The target was autophagy-related protein 8: MRSKFKDEHPFEKRKAEAERIRQKYADRIPVICEKVEKSDIATIDKKKYLVPADLTVGQFVYVIRKRIKLSPEKAIFIFVDEVLPPTAALMSSIYEEHKDEDGFLYITYSGENTFGDL

The starting nanobody, numbered sequentially along its chain, was: EVQLLESGGGEVQPGGSLRLSCAASGFDFDTIYTSWYRQAPGKQREWVSTIYDDGSTEYAESVKGRFTISRDNAKNTLYLQMSSLRAEDTAVYYCARFGLGTGGDYGGGEVVWGQGTLVTVKP

A model of the two together, with the target as the first chain:
């Protein structure tokens, strides 16, 4: 799925922002987090994240749960390049492997464990 | 002033046990989880365990079944009970607190680290 952030912001501006963030906050990862369009899970109120490099994927998922106020019994999944990353992986490792050409890491979330499955 | 103070480190024989403590003071943000990390000489810092504000816990595979994270909310203290210790558990252990922040423009939250406490498992 194409990112709305990419549709709304030119590549040059996205790249400049990611570079500035990485220079200013060497221990943070610039992340764009968006809902999979067809999921009925709540839409998050912020797309841009400065994520501590030592955060695990599972910890980041918990941050997302808190922001959308998801009920404890409801599932949430995140996807990077349409694949579920390991929950114990560090966000810094995910960033180095999956960062976009503009320098942001693009993550989607869904209530379903299959990316874009319909 | 925001502070995290680790204690309980020391030297122990293989197979031994230690309990680490992390006392927190001066916090003025909503903590959503607290964690233990460790860093062995010459290696990158690695995640060990997390306890979330709902009480759920997670552990790295290398410590499952040997380490137990817990907390005492009345004492504002995080614990790590370590048992069946091995030489590869030798490291400086850090606690960290994470919160959503107090109205910042970005998500991702805030983190505060302790100073660390050394655990040495003699070969």

Every structure and binding effect below is a computational best guess, and none was measured.

The first mutant was D105->F + G108->K, in the binder's CDR3. D105 had only grazed target K46, and G108 had brushed target Y49, L50 and P52. I'd call the pair a predicted loser for binding. No reliable complex emerged, so neither mutation could be singled out, and the starting design stayed the parent.

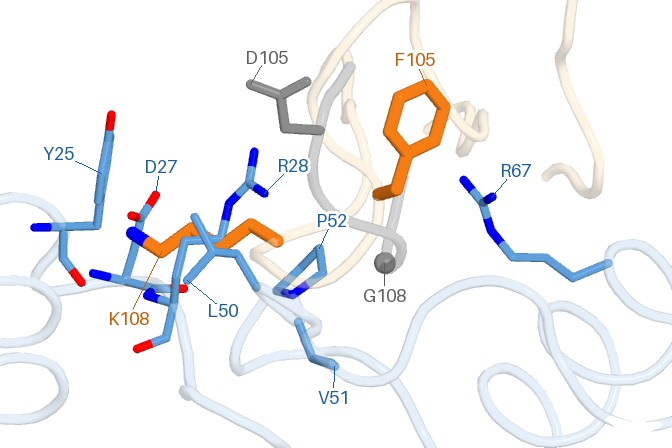
D105->F + G108->K laid onto the parent's pose near target R28, L50 and P52, with old side chains gray, new ones orange and target residues blue. Each close-up shows one of several predicted models, with close polar atoms joined by dashes; the text goes by what most predictions agree on, which may be fewer bonds.

G107->I changed a CDR3 glycine whose backbone hydrogen-bonded to the backbones of target K48 and L50. If it were made on this parent, predicted binding would be compromised. The mutant's placement was too uncertain to show why.

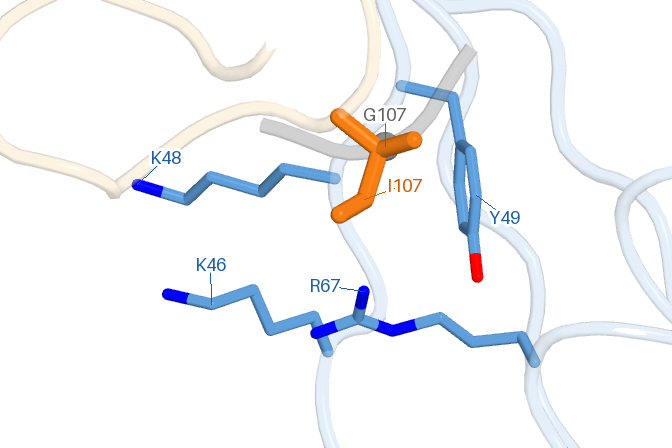
G107->I beside target K46, K48, Y49 and R67.

Y52->M replaced a CDR2 tyrosine that rested against target Y62. This variant was predicted to bind less strongly. It gave no dependable pose, but a flexible methionine may have been a poor substitute for one aromatic ring meeting another.

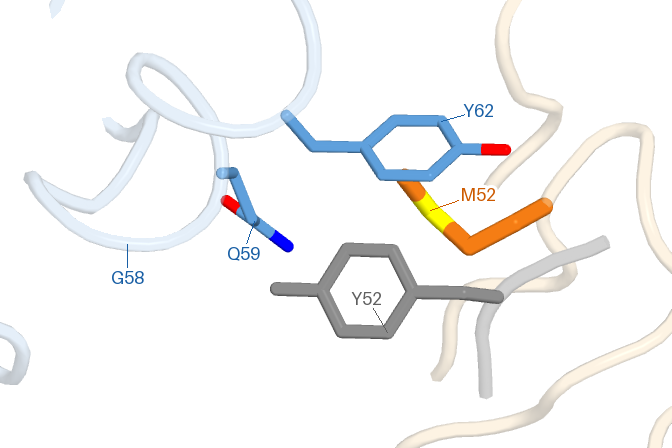
Y52->M near target G58, Q59 and Y62.

Y52->Q put a polar amide in the same spot against target Y62. With it, the modelled complex seemed more loosely bound. The geometry was again unresolved, though loss of the ring was a plausible common cause.

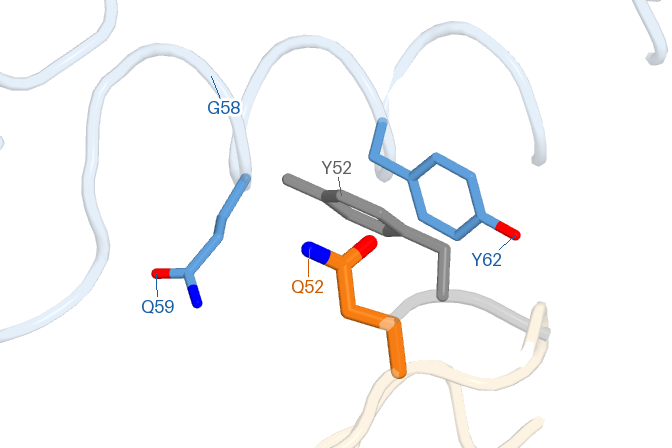
Y52->Q near target G58, Q59 and Y62.

D53->S shortened a CDR2 aspartate that touched and hydrogen-bonded to target Y62 and formed a salt bridge with target K66. I'd call it a loser for predicted binding. No new contacts could be trusted, but I suspect the missing negative charge mattered.

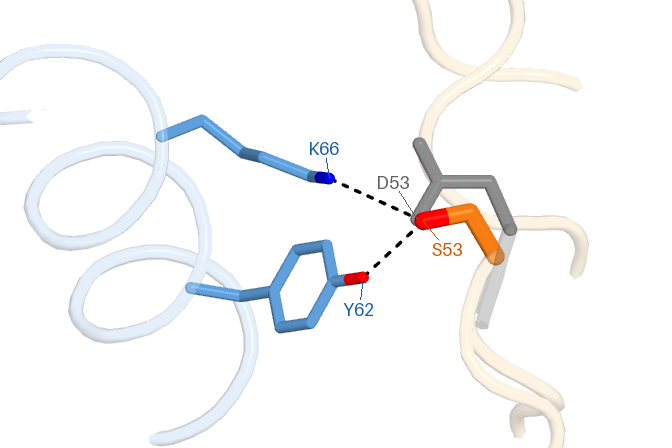
D53->S beside target Y62 and K66.

D105->W put a large indole where the binder's aspartate had skimmed target K46. If it were made, binding would be expected to suffer. No convincing pose was available to explain the result.

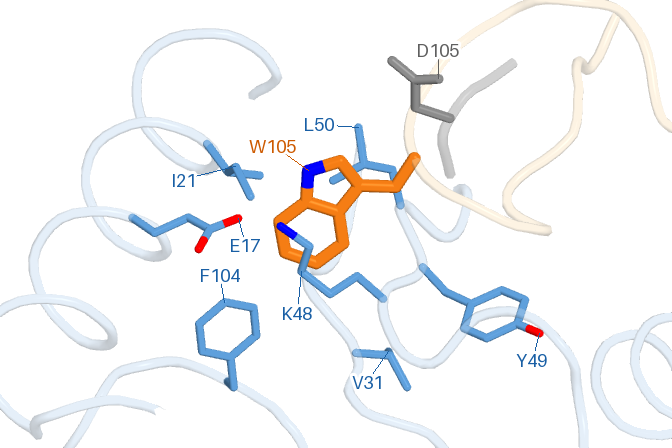
D105->W laid onto the parent's pose near target E17, I21, K48 and F104.

D53->W exchanged the aspartate that engaged target Y62 and K66 for a bulky aromatic. This variant was computed to bind less strongly. Its pose was uncertain too, but with both a small and a large neutral residue losing, the carboxylate looked important.

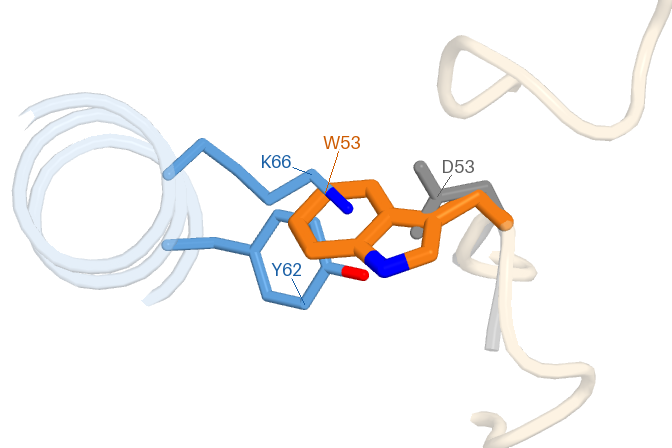
D53->W laid onto the parent's pose beside target Y62 and K66.

Y33->F removed the hydroxyl from a CDR1 ring lying against target L55 and Q59. With it, the modelled complex seemed far more tightly bound, and this mutant became the parent. F33 kept both contacts, and binder Y52 now also reached target Q59. The contacts changed little for so large a gain. My guess is that the hydroxyl had been costly to bury beside the target's leucine without a hydrogen-bond partner.

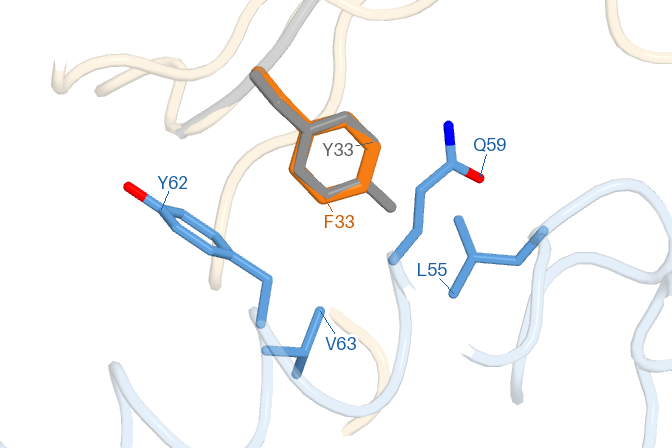
Y33->F among target L55, Q59, Y62 and V63.

D53->M + D105->W replaced two binder aspartates, the first bonded to target Y62 and K66, the second just reaching target K46 and K48. I'd call the combination a predicted loser. M53 lost the salt bridge and hydrogen bond and hardly met target Y62. W105 lay against target P30, K48, Y49, L50 and F104, but hydrogen bonds from binder Y37, G104 and Y106 disappeared. The indole may have crowded binder Y106, although each position had already fared badly when mutated alone.

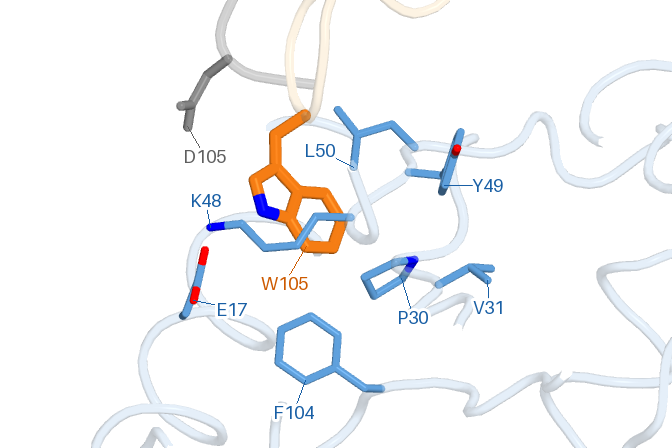
D105->W near target P30, K48, Y49, L50 and F104, with the parent laid onto the mutant's pose.

Y52->P replaced the tyrosine that now touched both target Q59 and Y62. If it were made, predicted binding would be severely compromised. Proline still met target Y62, but binder S35 and Y37 lost their hydrogen bonds to target Q59, and Y37 also lost its bond to the backbone of target D54. Proline's constrained backbone probably disturbed the seating of this whole face.

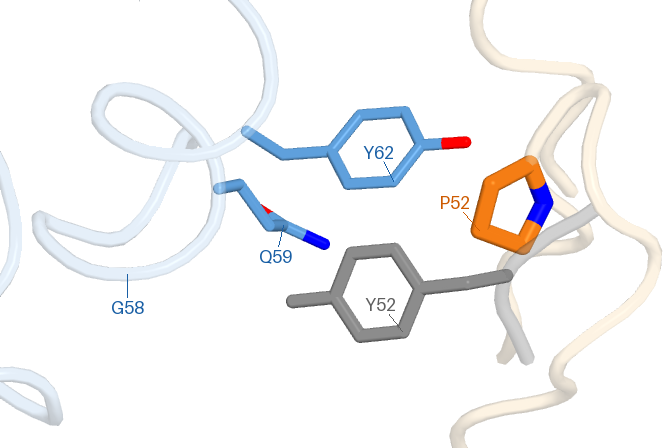
Y52->P near target G58, Q59 and Y62.

F33->Q + Y106->W changed two binder rings. F33 had rested on target L55 and Q59, while Y106 had hydrogen-bonded to target E17 and nestled among target I21, K48, Y49 and L50. This variant was predicted to bind far less strongly. Q33 hydrogen-bonded to target Q59 and Y62 but left L55, and binder T50 lost its bond to Q59. W106 added target P30 and F104 but gave up the E17 bond. A polar residue at position 33 may have been costly, though this pair alone could not show that.

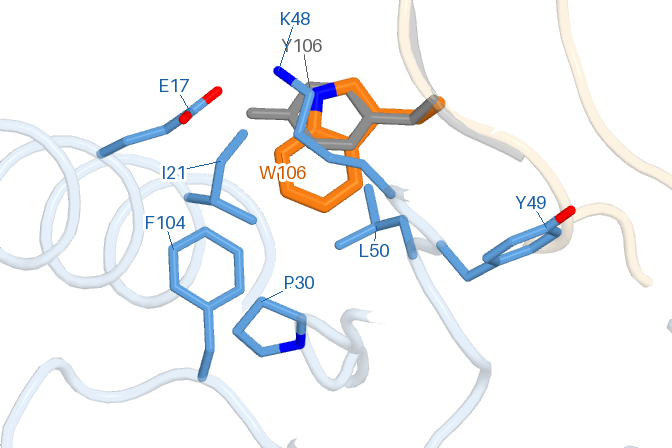
Y106->W from the double mutant, among target E17, I21, P30, L50 and F104.

Y52->L put a branched hydrophobe in place of the ring touching target Q59 and Y62. With it, the computed complex seemed more loosely bound. Leucine kept only the Y62 contact. Like methionine, glutamine and proline, it lacked the broad, flat face that this site apparently preferred.

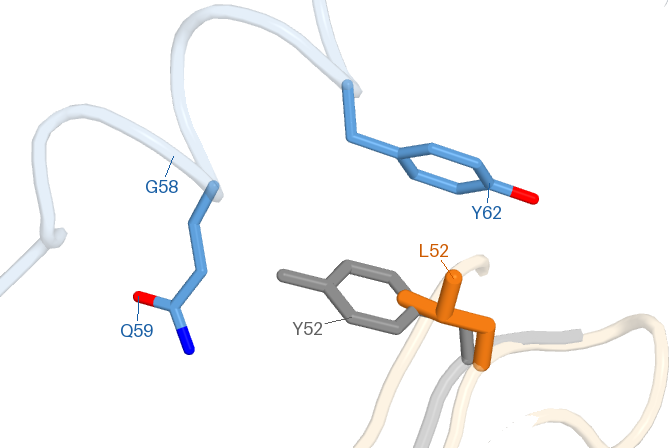
Y52->L near target G58, Q59 and Y62.

G109->V added a side chain to a CDR3 glycine whose backbone hydrogen-bonded to target R28. I'd call it a predicted winner for binding, and it joined F33 in the parent. V109 kept that bond, gained a backbone pairing with target L50 and touched target P52, L55 and V63, while binder F98 lost contact with P52. Valine probably helped both by covering hydrophobic surface and by favoring an extended backbone alongside the target's strand.

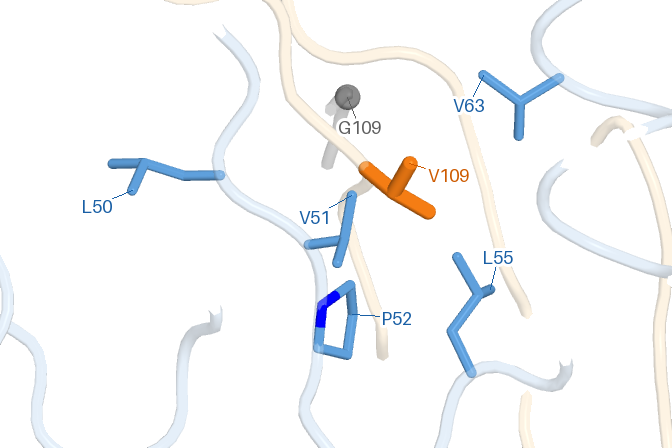
G109->V among target L50, V51, P52, L55 and V63.

D54->S + L100->F altered the binder's own D54, which leaned on target Y62 from CDR2, and its L100, which touched target V63 from CDR3. If both were made, predicted binding would be about the same, so the parent was kept. S54 scarcely reached Y62, F100 lay against target K66 and R67 instead of V63, and binder V109 lost target L55. Gains and losses may have cancelled, or neither mutation mattered much.

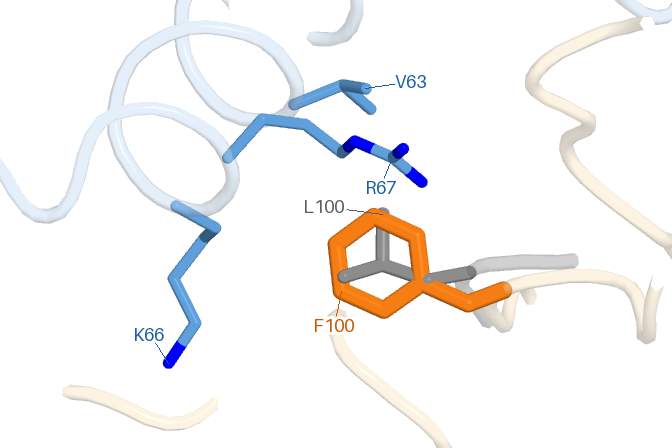
L100->F beside target V63, K66 and R67.

Y106->W, now alone, replaced the tyrosine that bonded to target E17 and sat among target I21, K48, Y49 and L50. This variant was expected to bind about as strongly, and was not carried forward. The indole again added target P30 and F104, perhaps just repaying the lost hydrogen bond. That pointed to F33->Q as the main problem in the earlier pair, although the parent had since changed.

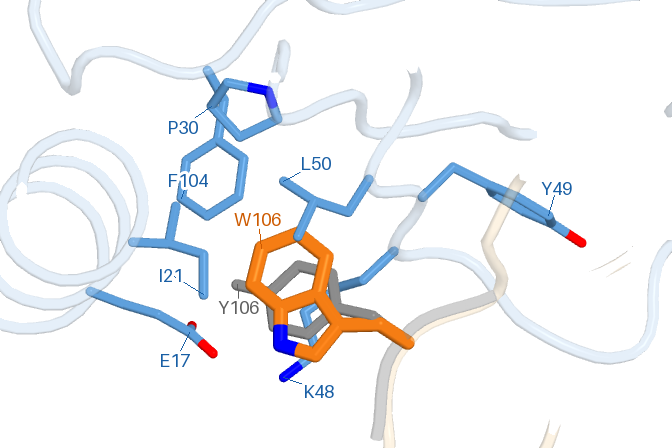
Y106->W among target E17, I21, P30, L50 and F104.

G104->R gave a long, charged side chain to a CDR3 residue that hydrogen-bonded to target K46 through its backbone. With it, the modelled complex seemed about as tightly bound, and the parent stood. The backbone bond survived and arginine added no contact, which probably explained the tie.

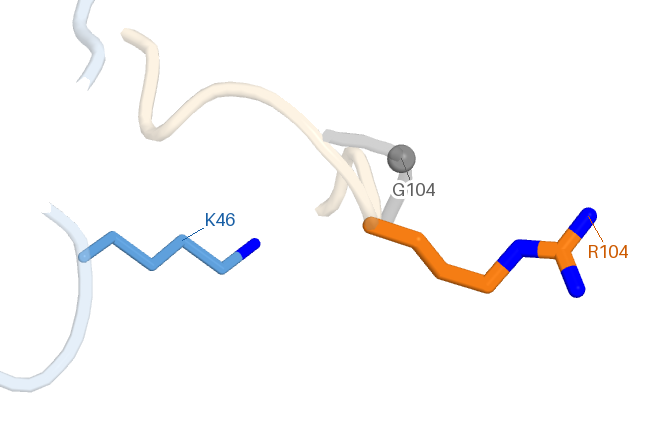
G104->R beside target K46.

G103->I + G107->I replaced two CDR3 glycines. G103 had lightly touched target K46, and G107 had paired with the backbones of target K48 and L50. I'd call this a winner for predicted binding, and it became the parent. I103 settled against target Y25 and L50, while I107 kept the backbone pairing and added target K46, Y49 and R67. Binder G104 lost its bond to K46 and binder V109 lost target L55, but the added nonpolar packing presumably outweighed both. Since G107->I alone had lost on the starting design, it may have needed I103 or the intervening mutations, or I103 may have supplied the gain.

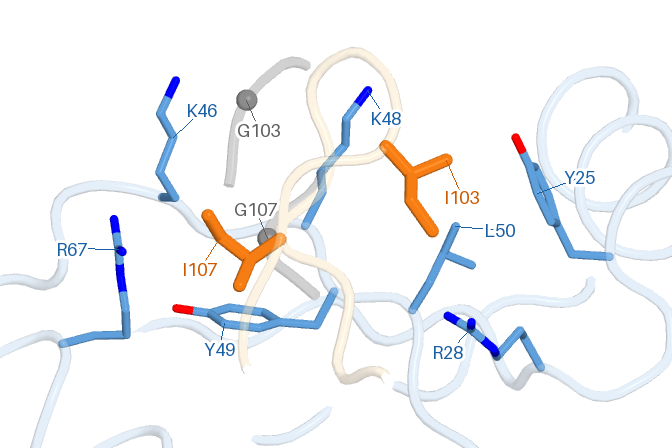
G103->I + G107->I near target Y25, K46, Y49, L50 and R67.

S35->Y enlarged a CDR1 serine that hydrogen-bonded to target Q59. If it were made, binding would be expected to suffer badly. Y35 only brushed target D54 and Q59, and binder Y37 lost its hydrogen bonds to both, along with its packing against D54. The ring was probably too large for this close-fitting polar cluster.

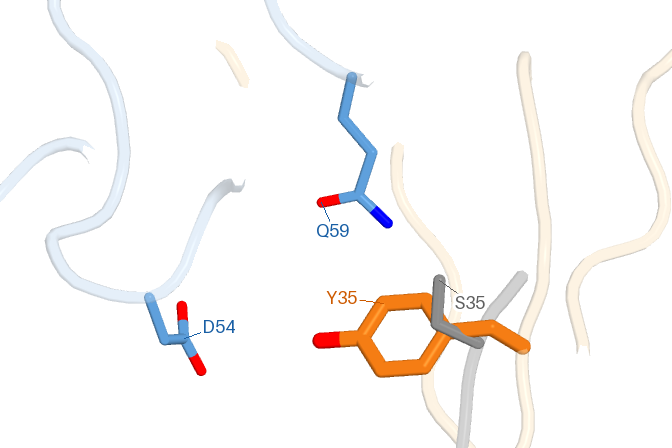
S35->Y beside target D54 and Q59.

The best design of the series, predicted to bind far better than the start, carried Y33->F + G103->I + G107->I + G109->V: EVQLLESGGGEVQPGGSLRLSCAASGFDFDTIFTSWYRQAPGKQREWVSTIYDDGSTEYAESVKGRFTISRDNAKNTLYLQMSSLRAEDTAVYYCARFGLGTIGDYIGVEVVWGQGTLVTVKP

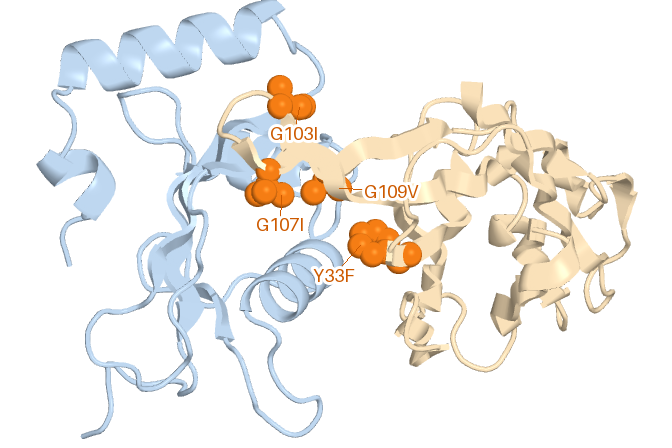
The whole final complex, with the target pale blue, the binder pale orange and side chains that differ from the start as orange spheres.

For this target, the predictions favored a CDR3 that paired its backbone with target K48 and L50 and covered the nearby hydrophobic surface. That meant valine at binder position 109, isoleucines at 103 and 107 taken together, and an aromatic at 106, where tyrosine and tryptophan did about equally well. Around target L55, Q59 and Y62, they favored phenylalanine at binder 33 and tyrosine at 52, with aspartate at 53 to meet target K66. The best design also kept binder S35, Y37 and T50 hydrogen-bonded to target Q59, and framework residues Y37, R45 and W113 around target D54.

The predictions argued against bulk at binder 35, non-aromatic residues at 52 (especially proline), losing the charge at 53, large aromatics at 105 and probably a polar residue at 33. Extra contacts were no guarantee of a gain, and the largest predicted losses all came with broken hydrogen bonds to target Q59.